# Mutating an antibody Fv against the chaperone modulator CbpM

The binder covers a stretch of CbpM, a chaperone modulator from Gammaproteobacteria, where short helices lie beside a loop. This surface mixes hydrophobic side chains with glutamates, arginines and small polar residues. All structures and binding effects described here are inferred by computation, and none has been measured.

Target sequence: MANPNLEQLSGLLLDHAQTLSLAELCRCCAIPAEQVLIMVEQGIIEPQETRITTSRWVFASPQILRLKAAMRLQHDLGINIAGAALALDLLDEVKQLRQQLKAYQRRLDTIEAHE

Starting Fv: VH: QVQLQESGPGLVKPSETLSLTCTVSGGSIDDVVNFWGWIRQPPGKGLEWIGSIDYSGSTYYNPSLKSRVTISVDTSKNQFSLKMNSMTAADTAVYYCARINVKVSRGSRPRLHFVFEYWGQGTLVTVSS VL: QSALTQPPSVSGAPGQRVAISCTGSSANIGTGNGVHWYQQLPRTAPKLLIYGNKYRPSGVPDRFSGSQSGTSASLVITGLQPEDEADYFCQSNPPFLRVSVFGTGTKVTVL

Here is the predicted structure of the unmutated complex.
Amino acid sequence: MANPNLEQLSGLLLDHAQTLSLAELCRCCAIPAEQVLIMVEQGIIEPQETRITTSRWVFASPQILRLKAAMRLQHDLGINIAGAALALDLLDEVKQLRQQLKAYQRRLDTIEAHE
Amino acid sequence: QVQLQESGPGLVKPSETLSLTCTVSGGSIDDVVNFWGWIRQPPGKGLEWIGSIDYSGSTYYNPSLKSRVTISVDTSKNQFSLKMNSMTAADTAVYYCARINVKVSRGSRPRLHFVFEYWGQGTLVTVSS
Amino acid sequence: QSALTQPPSVSGAPGQRVAISCTGSSANIGTGNGVHWYQQLPRTAPKLLIYGNKYRPSGVPDRFSGSQSGTSASLVITGLQPEDEADYFCQSNPPFLRVSVFGTGTKVTVL
């Protein structure tokens, strides 16, 4: 059932220091608590602190954006949550490799420019 | 502190519908991270989970009872309820309501444990003509 | 699908160690999702004793411990005391909240 209002998440994340509690996340966007809890258990997202009761959990903006991406992948591609988790991990790896390649290219450009 | 109390009739005639209500105090039923359950225990026997409900009304039922059980929530009254149709003598039991809490253990990733942490005192329901 | 199997009773003298087994299948205990234990004193509601195989909630004495291996779990009571005389139930959750399966129950008698 893909009926969450994900557009409200975007508005709440305008401040880069913004965090949302589990209750705020579920209520503002009609996201079932079950779905968020499964995403934590599957490693898609992570609360800032896990050693406290789940009612006190808060999620920072990068984790909320990752949740939004996971939900969009499931909806747009019709894949299950395990597939969304894999896709997000692979996308993270591609981003890291691209950043490393870009840094490596800058070092080469600097070396060649000294002449 | 969260407290739960069952209420309803102690005697039900065969083939009739049992209706029980659990009143929650010291906490809100509208808490998105807690789940609310019904469990029964026939006299001198073990525990049987009947079903559970979350704050939004999503329900989970024991497959063996699913055809005759309805669980609902009334957030305005801070209550959740059990209806069980077609009662028989085999349904005579102490009926408990409970709050299901999520506990977390540490490891390489969080592990979630769903436990019946807070229980009502129970109410005996006898099915007899 | 069916209840988890526990011995109907175990007994021990004060100070002794008793163990209660809880046997299920690959579909429940064998998933590794955790086993919980409840203590039910006479004429009272059950009380959570152990969750996630081995974790004790606040207020539960350290003489209670638990473990899980394969499709079985075990609750151990060391230093058995008269107030430990009660019924004990294990519980497993399949991968999520959809079905909660209790054990058949074990009566602990303190001699």

Numbering runs sequentially along each chain and follows no antibody scheme. Binder residues are labelled heavy or light.

At the start, heavy CDR-H1 meets target L22, A23, R27, T54 and S55, while CDR-H3 reaches target L37, E41 and W57. Heavy Y60 and light F96 lie against target E34.

## Heavy V33S and V104A

Carrying heavy V33S and V104A, the complex is predicted to be less stable than the starting one. Originally, heavy V33 rests against target L22, T54 and S55, and heavy V104 against target W57. The mutant cannot be placed reliably, so its contacts are unknown. Both mutations shrink a contacting side chain, but their effects cannot be separated. The starting design stays.

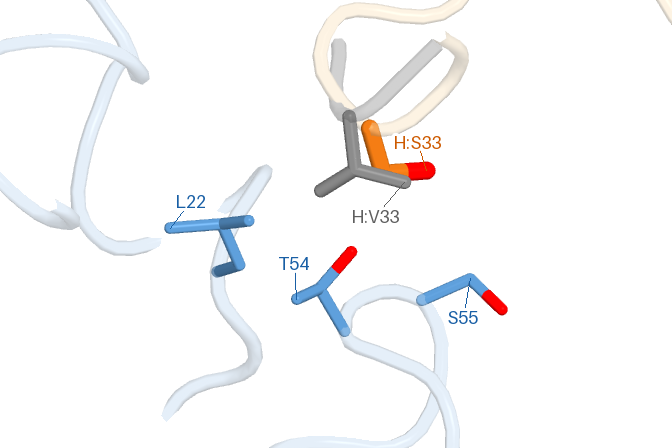
Heavy V33S near target L22, T54 and S55, with the old side chain gray, the new one orange and target residues blue. The close-ups each come from a single predicted structure, whose polar contacts are dashed; the description keeps to bonds found in a majority of the models.

## Heavy Y60R and L112Y

Heavy Y60R and L112Y leave the Fv a weaker binder in the prediction. Heavy Y60, in CDR-H2, normally hydrogen-bonds to target E34, and heavy L112, in CDR-H3, lies against target L37 and E41. Arginine could in principle pair with the glutamate, but no dependable pose emerges to show this. Neither mutation is kept.

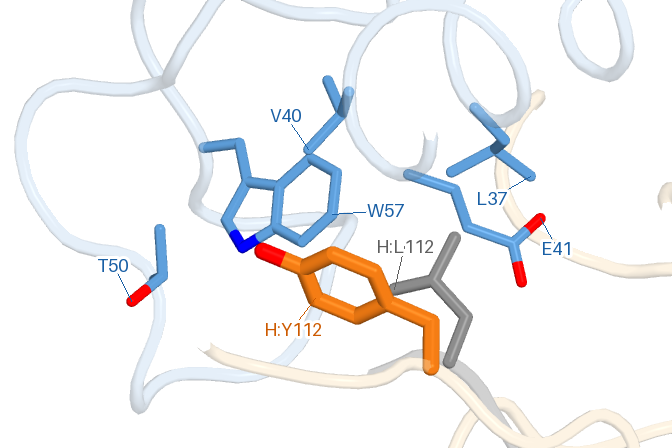
Heavy L112Y near target L37, V40, E41, T50 and W57.

## Heavy D30I, D31Q and Y55F

Predicted engagement of the target by the heavy D30I, D31Q and Y55F mutant persists about unchanged. Heavy I30 gives up the aspartate's salt bridge and backbone hydrogen bond to target R27. Heavy Q31 only grazes target S55, and heavy F55 remains as peripheral as the tyrosine. New packing elsewhere, on target L22, L37 and Q42, may offset the loss. The starting design remains the best design so far.

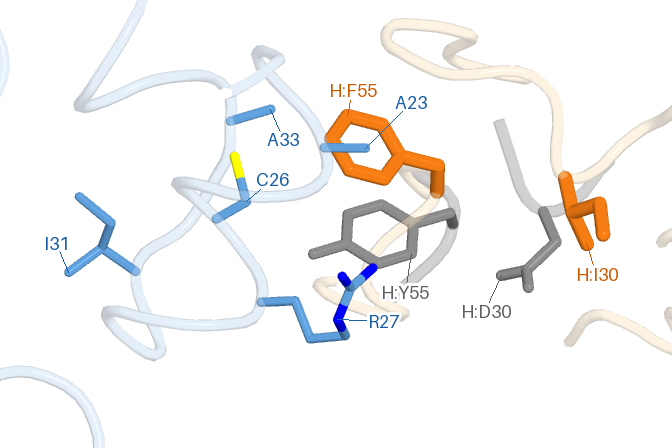
Heavy Y55F and D30I near target A23, C26, R27, I31 and A33.

## Heavy V33H

With heavy V33H, the binder is expected to grip the target better. Histidine preserves the valine's contacts with target L22, T54 and S55 and adds a hydrogen bond to T54. A ring that both packs and hydrogen-bonds seems to suit this partly polar patch. In CDR-H3, heavy V104 also settles against target I52, and their backbones form a hydrogen bond. This mutant becomes the best design so far.

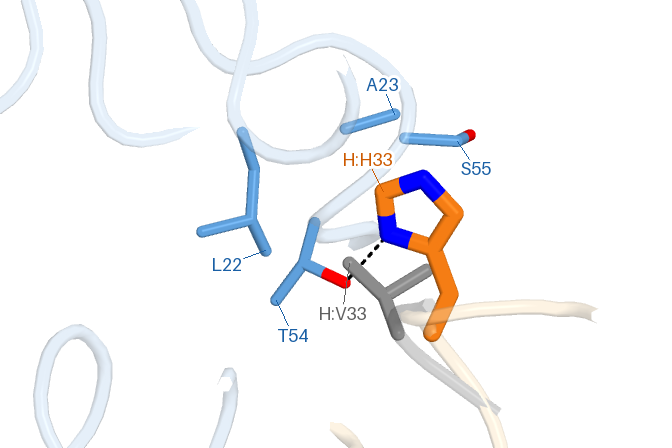
Heavy V33H near target L22, A23, T54 and S55.

## Heavy D31G, Y55F and Y60I

Put simply, heavy D31G, Y55F and Y60I make the modelled binder stick much less tightly. Heavy D31 and Y55 touch the target only lightly beforehand, whereas heavy Y60 hydrogen-bonds to target E34, which an isoleucine side chain cannot do. The mutant's position is too uncertain to read new contacts. Since Y55F appeared earlier in a neutral combination, suspicion falls more on the other two mutations. All three are dropped.

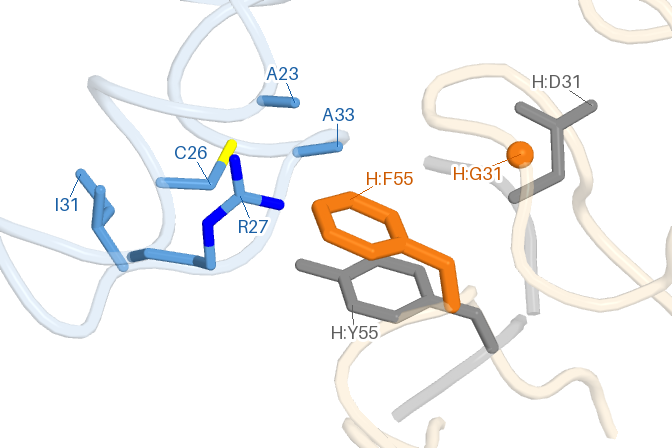
Heavy Y55F and D31G near target A23, C26, R27, I31 and A33.

## Heavy N34Y and N101E, light V99A

Carrying heavy N34Y, heavy N101E and light V99A, the computed complex appears more stable than that of the best design so far. None of these positions steadily touches the target, before or after. Heavy V32 gains contact with target C26, while the hydrogen bonds from heavy H33 to target T54 and from heavy Y60 to target E34 disappear. The contacts do not explain the gain, which might come from altered loop shape. All three mutations are carried forward.

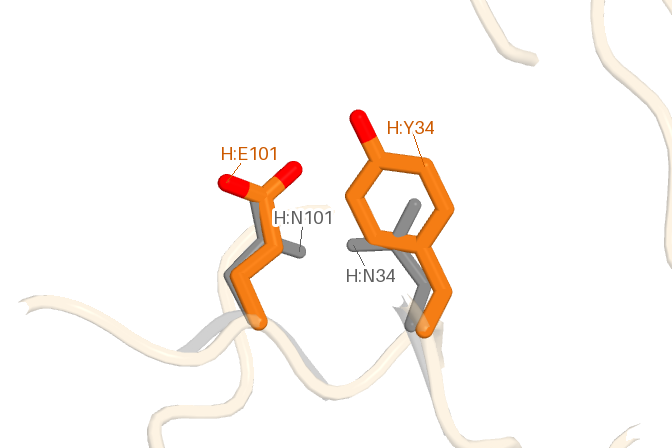
Heavy N34Y and N101E, with no target residue close enough to be drawn.

## Heavy V102I and V104K, light Y51R

Heavy V102I, heavy V104K and light Y51R leave the Fv a far weaker predicted binder. Beforehand, heavy V102 contacts target T54, heavy V104 sits against target I52 and W57, and the framework residue light Y51 brushes target I52. Placing long, charged side chains beside these hydrophobic residues may be costly, but no reliable pose is available to check. The mutant is set aside.

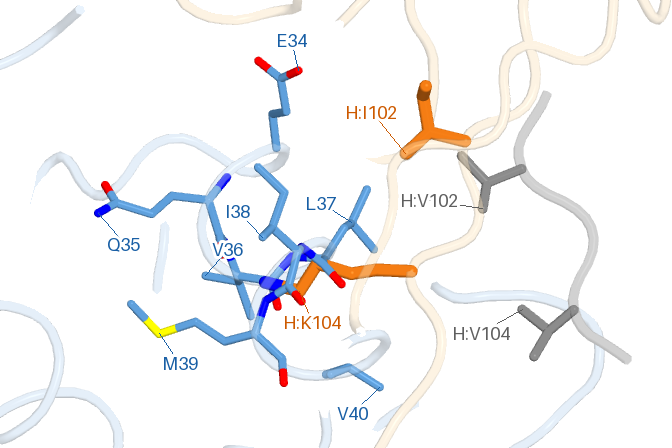
Heavy V104K and V102I, laid onto the earlier design's pose, with target E34 through V40.

## Heavy V104A and P110I

Engagement of the target by the heavy V104A and P110I mutant is predicted to strengthen. Heavy A104 loses the valine's packing but retains the backbone hydrogen bond with target I52. Heavy P110 only skimmed target V40, E41 and T50, whereas I110 nestles against target V40, E46, P47 and T50. Filling this patch with a branched hydrophobic side chain plausibly helps, although neither mutation is tested alone. V104A, part of an earlier setback, is evidently tolerated here, and both are kept.

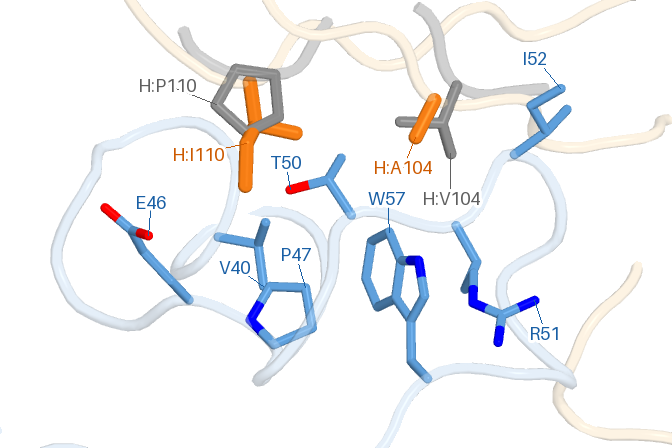
Heavy P110I and V104A near target V40, E46, P47, T50, R51, I52 and W57.

## Heavy V32Y and H33Y, light L97M

With heavy V32Y, heavy H33Y and light L97M, the binder is predicted to grip the target worse. Heavy Y33 keeps the histidine's packing and hydrogen-bonds to target T54 and the S55 backbone, while light M97 newly reaches target E34. However, heavy Y32 loses the valine's hold on target A23 and C26, and heavy I110 slips off target E46. Tyrosine may be too bulky at heavy 32. The best design so far is unchanged.

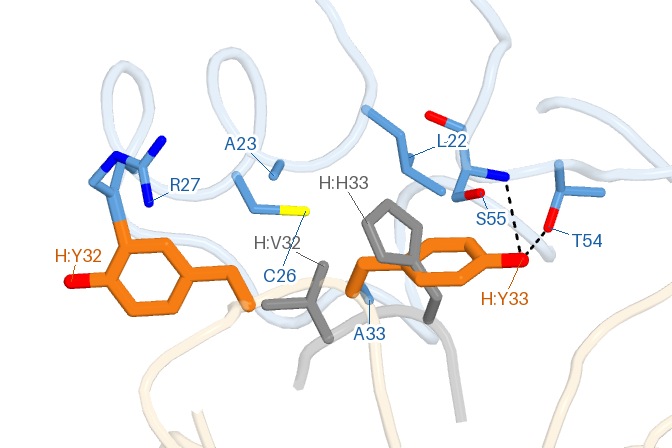
Heavy H33Y and V32Y near target L22, A23, C26, R27, A33, T54 and S55.

## Heavy L112Y, light L97A and R98Y

In the model, heavy L112Y with light L97A and R98Y makes the binder stick far less tightly. Heavy Y112 still touches target L37 and W57 and hydrogen-bonds to the L37 backbone, but loses the leucine's packing and backbone hydrogen bond with target E41. Light Y98 stays against target E34 without the arginine's salt bridge. Light 97 makes no steady contact in either form. Weakened ties to these glutamates are a likely cause, and the mutations are discarded.

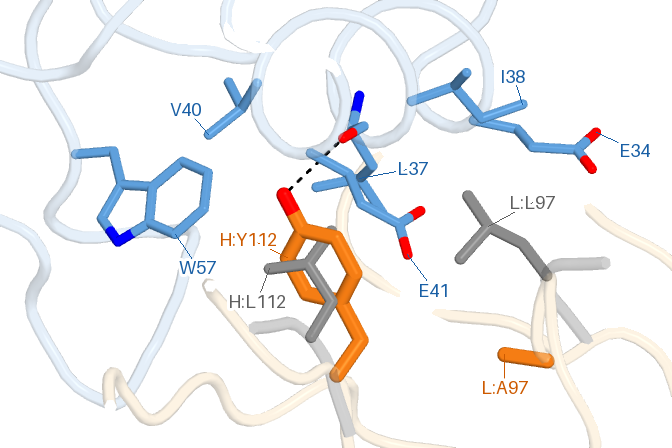
Heavy L112Y and light L97A near target E34, L37, I38, V40, E41 and W57.

## Heavy V32I, R109K and I110P

Carrying heavy V32I, R109K and I110P, the complex is computed to be much less stable. Heavy I32 keeps target A23 and exchanges C26 for L22 and A33. Heavy K109 lies against target Q42, where the arginine only brushed E41. Restoring proline at heavy 110 gives up target E46 and P47, which fits a useful role for isoleucine without proving it. None of the three is adopted.

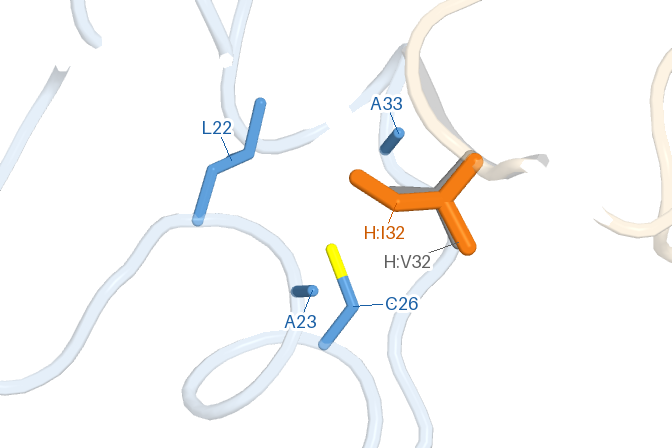
Heavy V32I near target L22, A23, C26 and A33.

## Heavy A104W

Heavy A104W leaves the Fv a much weaker binder by prediction. Tryptophan spreads across target T50, R51 and W57 and hydrogen-bonds to the I52 backbone, but the alanine's backbone-to-backbone bond is gone. Heavy H33 also loses target T54, and heavy I110 loses target E46. This single mutation suggests that bulk here displaces neighbouring contacts worth more than those it adds. Alanine stays.

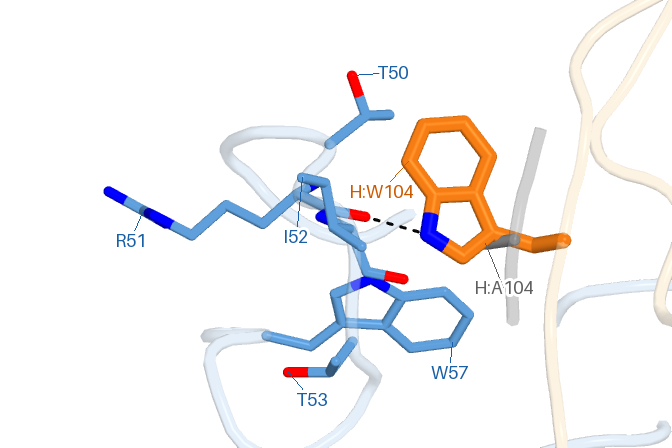
Heavy A104W near target T50, R51, I52, T53 and W57.

## Heavy V32I, F35Y and K103L

Modelled engagement of the target by the heavy V32I, F35Y and K103L mutant intensifies. Heavy Y35 keeps the phenylalanine's contact with target L37 and adds a hydrogen bond to E34, a natural partner for its hydroxyl. Heavy L103 replaces lysine with a hydrophobic side chain against target I52. Heavy I32 again meets target L22, A23 and A33, so it is probably not the main cause of the earlier decline.

Elsewhere, light R98 gains a salt bridge to target E41 and heavy R109 a hydrogen bond to the target Q42 backbone. Heavy H33 releases target L22, and heavy L112 loses its backbone bond to target E41. The three mutations share the credit and enter the best design so far.

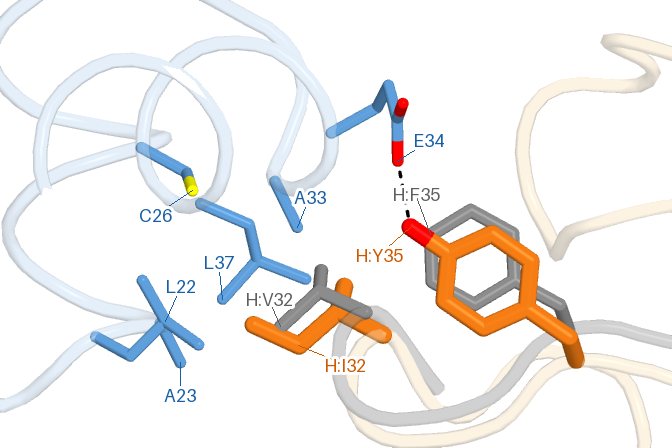
Heavy V32I and F35Y near target L22, A23, C26, A33, E34 and L37.

## Heavy D54K and R109H

With heavy D54K and R109H, the binder is expected to grip the target far worse. Heavy K54 forms no salt bridge with target E34, which the aspartate grazed. Heavy H109, perhaps too short, loses the arginine's hydrogen bonds to the backbone of target E41 and Q42. Heavy Y60 regains its bond to target E34, but heavy Y35, Y55 and A104 lose contacts with target L37, A33 and I52, respectively. Both mutations are rejected.

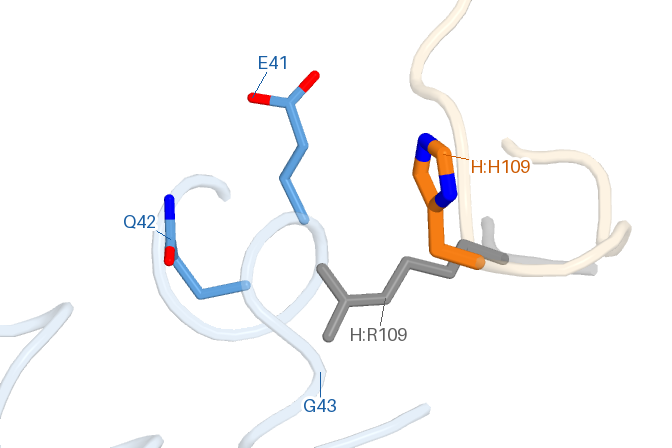
Heavy R109H near target E41, Q42 and G43.

## Heavy R109K and L112K

Put simply, heavy R109K and L112K are predicted to make the binder stick much less tightly. The mutant has no trustworthy pose, so any explanation is tentative. Lysine retains the charge of heavy R109 but lacks the broad guanidinium group suited to bonding the backbone of target E41 and Q42. At heavy 112, it brings charge to a site where leucine lay against target L37, E41 and W57. Neither is kept.

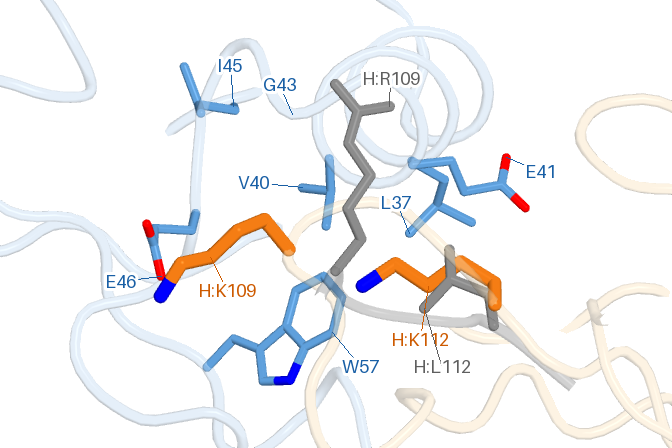
Heavy R109K and L112K, laid onto the earlier design's pose, near target L37, V40, E41, G43, I45, E46 and W57.

## What the predictions favor against CbpM

The overall best design carries heavy V32I, V33H, N34Y, F35Y, N101E, K103L, V104A and P110I, together with light V99A. Its interface is modelled with confidence, and its predicted binding is far better than that of the starting Fv.

Final Fv: VH: QVQLQESGPGLVKPSETLSLTCTVSGGSIDDIHYYWGWIRQPPGKGLEWIGSIDYSGSTYYNPSLKSRVTISVDTSKNQFSLKMNSMTAADTAVYYCARIEVLASRGSRIRLHFVFEYWGQGTLVTVSS VL: QSALTQPPSVSGAPGQRVAISCTGSSANIGTGNGVHWYQQLPRTAPKLLIYGNKYRPSGVPDRFSGSQSGTSASLVITGLQPEDEADYFCQSNPPFLRASVFGTGTKVTVL

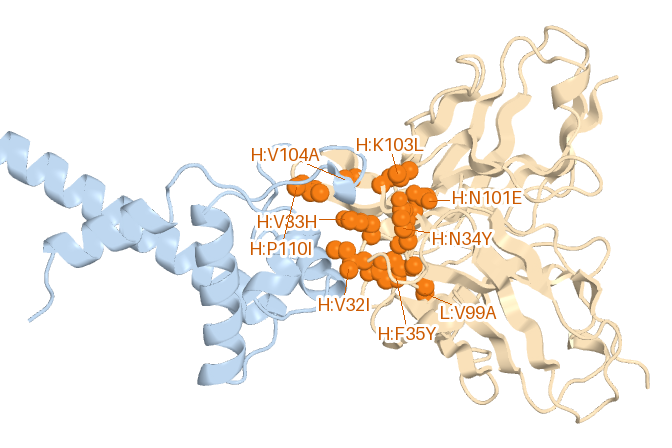
The whole final complex, with the target pale blue, the binder pale orange and side chains that differ from the start as orange spheres.

The predictions favor medium-sized aliphatic side chains over the target's hydrophobic patches. Heavy I32 covers target L22, A23 and A33, heavy L103 meets target I52, heavy I110 spans target V40 and P47, and heavy L112 sits on target L37 and W57. Heavy 104 appears to need a small side chain that lets its backbone pair with target I52.

The polar parts of the site favor histidine at heavy 33, beside target T54 and S55, and tyrosine at heavy 35, bonded to target E34. Arginines complete the interface: light R98 pairs with target E34 and E41, heavy R106 pairs with target E46, and heavy R109 bonds to the backbone of target E41 and Q42.

The clearest thing to avoid is tryptophan at heavy 104. Evidence from combined mutations also argues against lysine at heavy 104 or 112, tyrosine at heavy 32 or 112, and replacing heavy Y60, heavy R109 or light R98. A new contact is favored only when the rest of the modelled interface can accommodate it.